# Substitutions in a minibinder against a YCII-related domain

The starting design is a helical minibinder of 90 residues, set against a YCII-related domain-containing protein from Actinomycetes. All structures and binding effects described here are computed, not measured.

Target: MYVIVFRYQAPLETVDSLKEAHYTHPEGVFAQGLAQVAGPLEPRRGGVVLAEGPREAVEAAVAADPFVTSGAATAEILCFRPTWRRGGADAGSS

Starting design: SGFSPSELSFIATLEAFKKPIEASPNDASDPEKRAKLQAMLAAVQAFVEAIKAGDFSKIPSVRKFSPEAKRAVIKVYKELIEIIEKKLAQ

Binder helix 1 lays Phe10, Thr13 and Leu14 against target Thr69, Pro66 and Ser70, respectively. Its Phe17 spans target Leu18, Pro66, Phe67 and Ser70, while its Pro20 and Ile21 reach target Thr14. From helix 2, Lys36 rests on target Gln9 and Ala10, Met40 on the stretch from Ser70 to Ala72, and Phe47 on Thr69. Helix 3 contributes Tyr77, which hydrogen-bonds to the backbone of target Thr69.

## Round 1: K36Q

With K36Q, predicted affinity is higher, and this variant becomes the parent, the design on which further substitutions are made. The glutamine in helix 2 lies against target Gln9 and Ala10, as the lysine did, while binder Pro20 loses target Leu18. A neutral amide may suit this uncharged loop segment better, though the contacts show no clear cause.

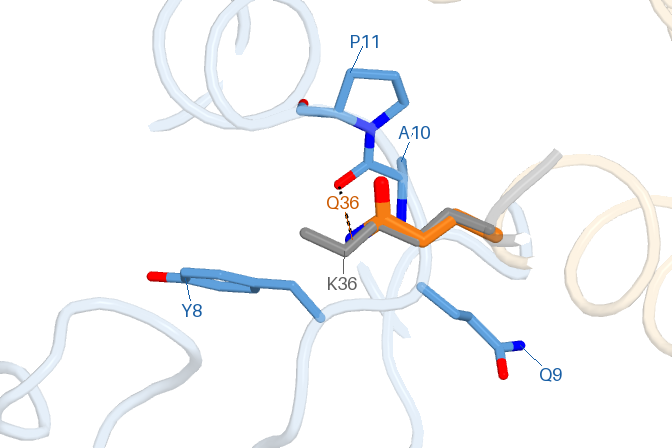
K36Q beside target Tyr8 to Pro11, with the old side chain gray, the new one orange and target residues blue. Throughout, dashed lines are the polar contacts of just the one model drawn; only those that persist from model to model count as bonds in the text.

## Round 2: F17R

F17R is far inferior by the score. In the parent, this helix 1 phenylalanine sits among target Thr14, Leu18, Ser70 and Ala72; with arginine, the binder cannot be placed reliably. The largely nonpolar patch probably offers little compensation for burying a charge.

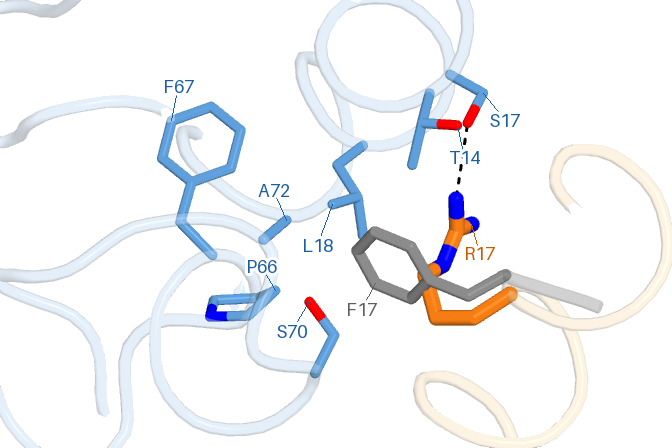
F17R with target Thr14, Leu18, Ser70, Ala72 and their neighbors.

## Round 3: S24N

S24N is computed to be unfavorable. The serine, in a binder loop, grazes target Pro11 and Thr14, whereas asparagine only brushes Glu13. Such faint contacts do not explain the loss.

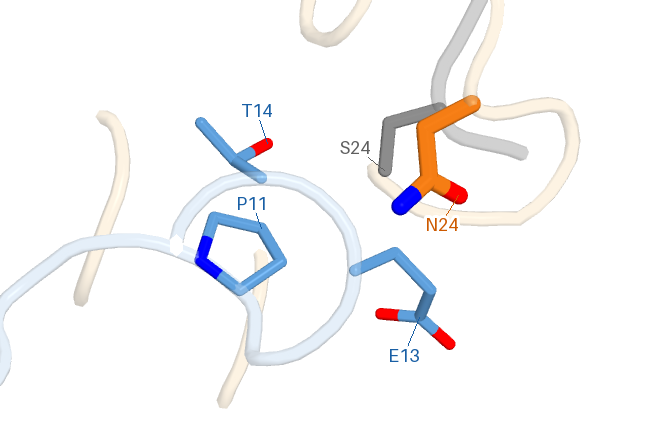
S24N near target Pro11, Glu13 and Thr14.

## Round 4: L14E

Predicted affinity is much lower with L14E. The leucine of helix 1 covers target Ser70, and the glutamate variant has no dependable binding arrangement. Although serine is polar, a carboxylate pressed against it would probably lose more in hydration than it regains.

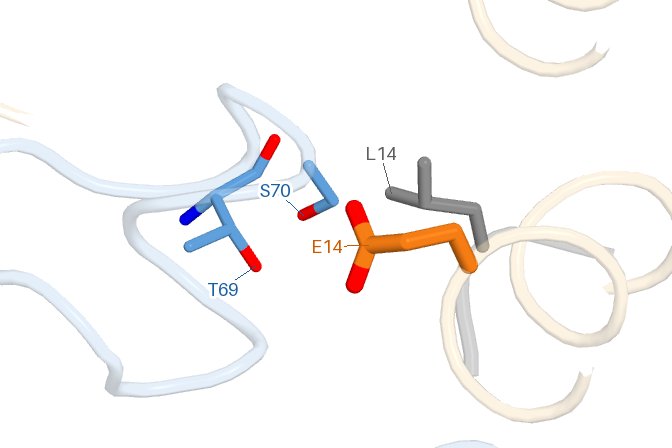
L14E laid onto the parent's pose, with target Thr69 and Ser70.

## Round 5: F17Y

By the score, F17Y is inferior to the parent. Tyrosine keeps target Leu18 and Ser70 but gives up Thr14 and Ala72, while binder Gln36 picks up target Pro11. The added hydroxyl may need room or a hydrogen-bond partner, shifting the ring off part of its seat.

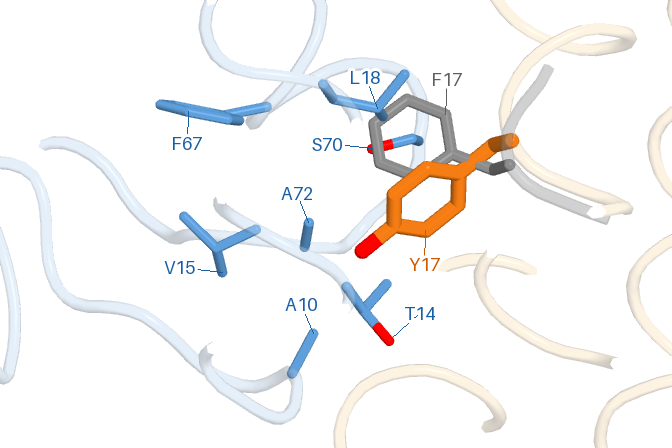
F17Y among target residues including Thr14, Leu18, Ser70 and Ala72.

## Round 6: I21H

I21H is computed to be strongly unfavorable. Histidine, on helix 1, actually sits more firmly on target Thr14 than isoleucine did, but the parent's salt bridge between binder Glu32 and target Arg45 disappears. The polar ring may disturb the binder's seating despite the fuller local contact.

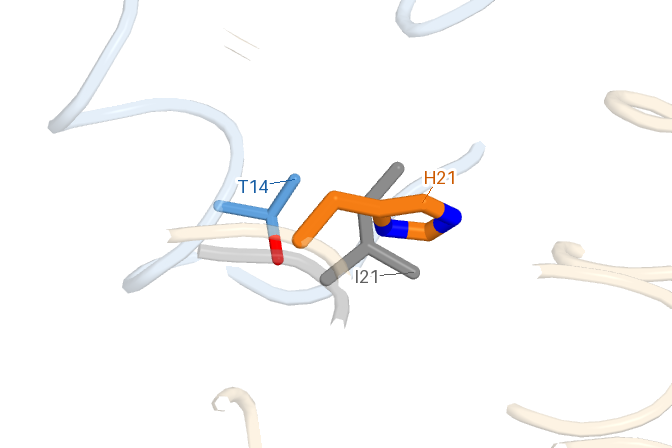
I21H next to target Thr14.

## Round 7: Q36A

Q36A lowers predicted affinity. Alanine still meets target Gln9 and Ala10, and binder Ile21 settles onto target Thr14, so no lost contact accounts for the result. Since glutamine outperforms both lysine and alanine, reach without charge may be what helps here.

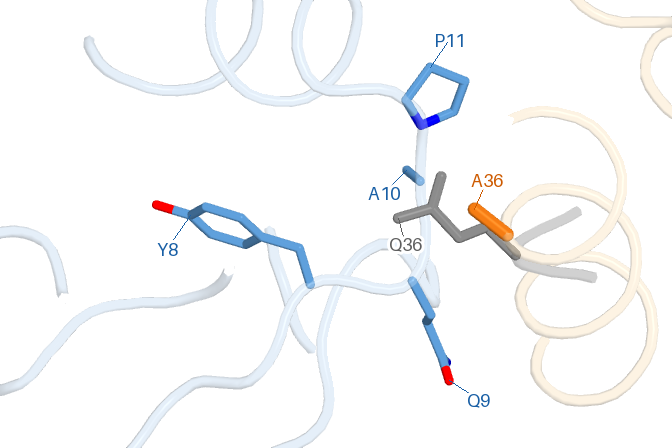
Q36A alongside target Tyr8, Gln9, Ala10 and Pro11.

## Round 8: V44Y

The V44Y variant is greatly inferior by the score. Valine, on helix 2, only skims target Ser70 and Gly71. Tyrosine leans on Ser70 and hydrogen-bonds to its backbone, but binder Glu32 loses its bridge to target Arg45. The long ring may fit only by displacing the helix.

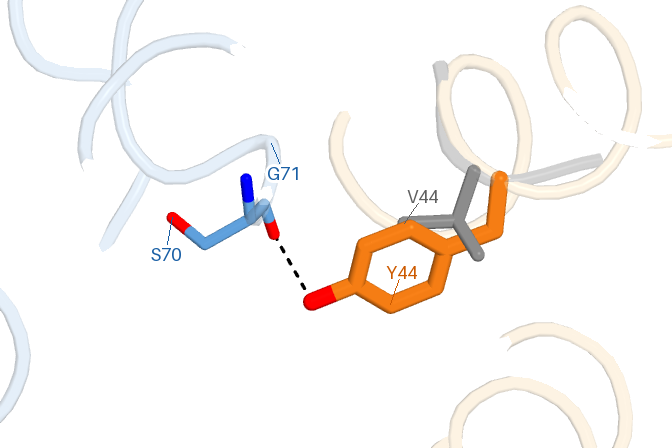
V44Y facing target Ser70 and Gly71.

## Round 9: Q38E

Q38E leaves predicted affinity essentially unchanged, and the parent stays. Neither side chain at this helix 2 position makes lasting contact with the target, which is probably why the added charge is tolerated.

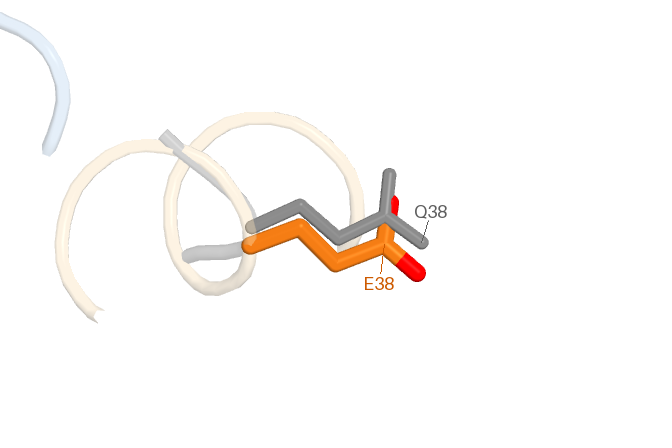
Q38E, with no target residue near enough to draw.

## Round 10: F47W

F47W comes out unfavorable in the computation. Tryptophan retains the phenylalanine's contacts with target Val68 and Thr69 and extends to Gly71. The larger ring covers more of the target but perhaps fits less comfortably.

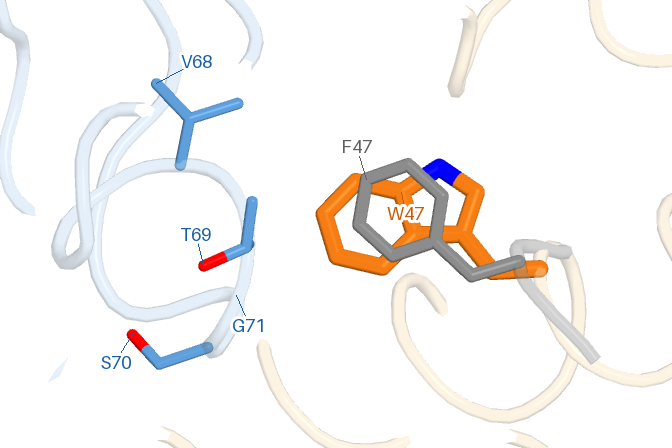
F47W against target Val68 to Gly71.

## Round 11: M40E

For M40E, predicted affinity is far lower. The parent's methionine lies over target Gly71, whereas glutamate yields no trustworthy model of the complex. Glycine offers only backbone, and a carboxylate there may be poorly hydrated or repelled by carbonyl oxygens.

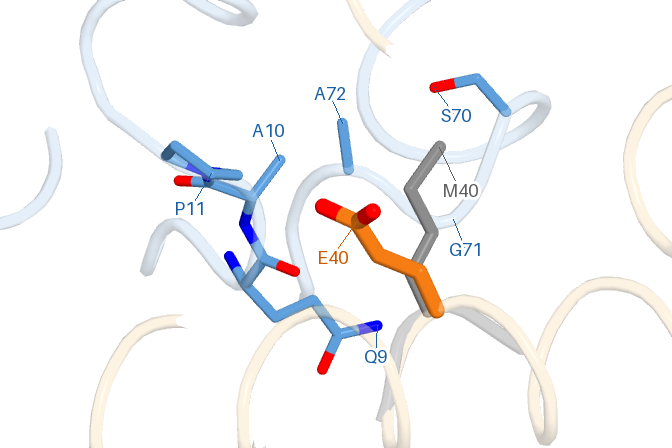
M40E superimposed on the parent's pose, with target Gln9 to Pro11 and Ser70 to Ala72.

## Round 12: P20G

P20G is far superior by the score and joins K36Q in the new parent. Proline rested on target Thr14 and Ser17; glycine hardly reaches Thr14. Binder Phe17 now gains target Ala10, and binder Ile21 closes onto Thr14, while binder Thr13 and Ala39 release target Pro66 and Gln9, respectively. Proline is rigid and cannot donate a helical hydrogen bond, so removing it plausibly lets helix 1 settle more snugly.

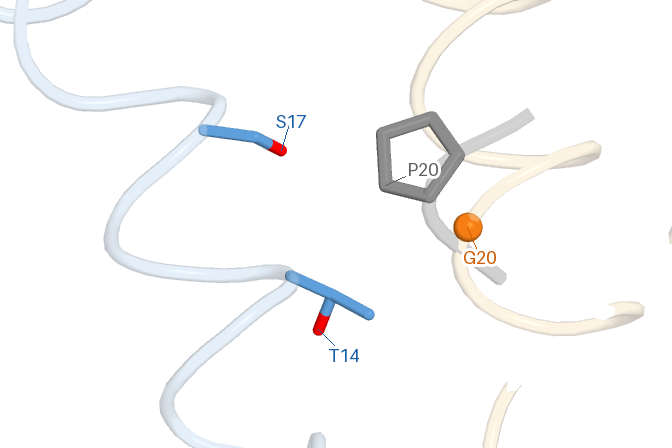
P20G opposite target Thr14 and Ser17.

## Round 13: V44H

V44H is computed to be about neutral and is not kept. Where valine made only glancing contact, histidine hydrogen-bonds to the backbone of target Ser70. Binder Met40 trades target Gly71 for Gln9, binder Pro60 gains target Ala60, and binder Ile21 loses target Thr14, changes that may cancel. Histidine could be easier to accommodate than the larger tyrosine, though the two are tried on different parents.

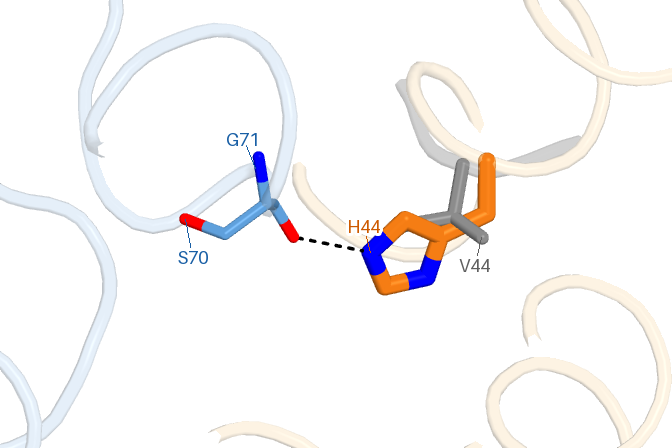
V44H beside target Ser70 and Gly71.

## Round 14: A39G

By the score, A39G is level with the parent, which is retained. Glycine replaces alanine's light touch on target Gln9 with a backbone hydrogen bond, while the bridge from binder Glu32 to target Arg45 is lost. The two may offset each other, and the result cautions against blaming that bridge alone in rounds 6 and 8.

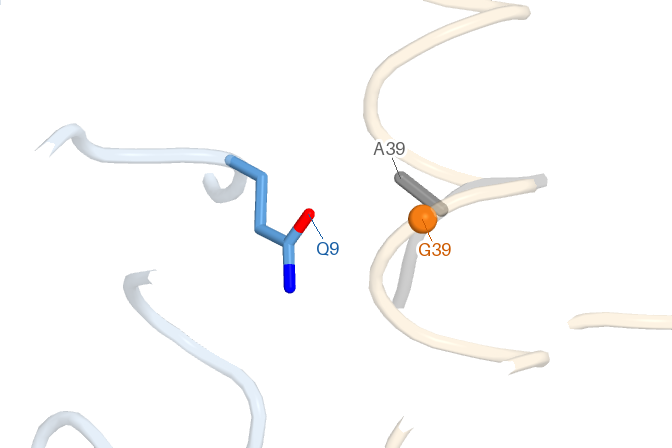
A39G near target Gln9.

## Round 15: F17W

F17W sharply lowers predicted affinity. The parent's phenylalanine contacts target Ala10, Thr14, Leu18, Ser70 and Ala72, but with tryptophan the binder's placement becomes uncertain. The indole is probably too large for a site enclosed on several sides.

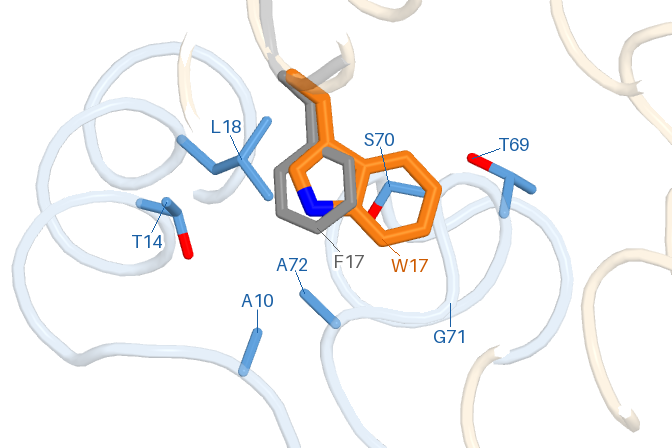
F17W overlaid on the parent's pose, among target residues including Ala10, Thr14, Leu18, Ser70 and Ala72.

## Round 16: M40S

Predicted affinity is about the same with M40S, so the parent stands. Methionine's packing on target Ala10 and Gly71 gives way to a hydrogen bond from serine to the Gly71 backbone. Binder Phe17 gains target Gly71, binder Ala39 regains target Gln9, and binder Gln36 hydrogen-bonds to the backbone of target Tyr8. Together these may repay the lost packing, suggesting that glutamate's difficulty here is charge rather than polarity alone.

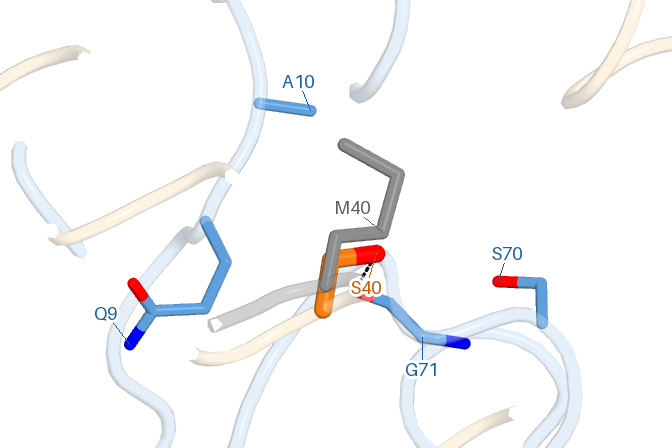
M40S with target Gln9, Ala10, Ser70 and Gly71.

## What the predictions favor

The best design is K36Q/P20G, far superior to the start by the score and with a confidently predicted interface.

Final design: SGFSPSELSFIATLEAFKKGIEASPNDASDPEKRAQLQAMLAAVQAFVEAIKAGDFSKIPSVRKFSPEAKRAVIKVYKELIEIIEKKLAQ

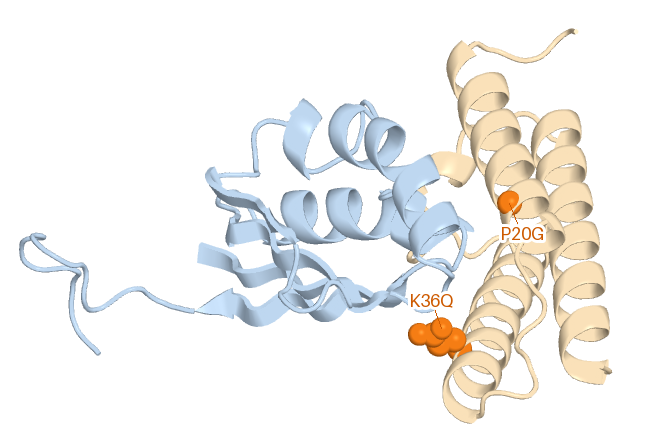
The whole final complex, with the target pale blue, the binder pale orange and the K36Q/P20G side chains as orange spheres.

The predictions favor a hydrophobic face on helix 1, centered on binder Phe17, which joins the target's Ala10, Thr14 and Leu18 to its Ser70 and Ala72. Phenylalanine is preferred there to tyrosine, and greatly to tryptophan or arginine. Binder Leu14 and Ile21 do best as aliphatic residues among those tried, and position 20 does much better with glycine than with proline.

On helix 2, the predictions prefer glutamine at 36 and phenylalanine over tryptophan at 47, and accept an uncharged methionine or serine at 40. Binder Phe10 and Tyr77 also hold target Thr69, and binder Pro60 and Ser61 meet target Ala63 and Glu27, though no substitution tests them.

The things to avoid are buried charge, as tried at binder positions 14, 17 and 40, histidine at 21, and tyrosine at 44. New hydrogen bonds at 39, 40 and 44 bring no net predicted gain, so this target appears to reward a close, uncharged fit more than additional contacts.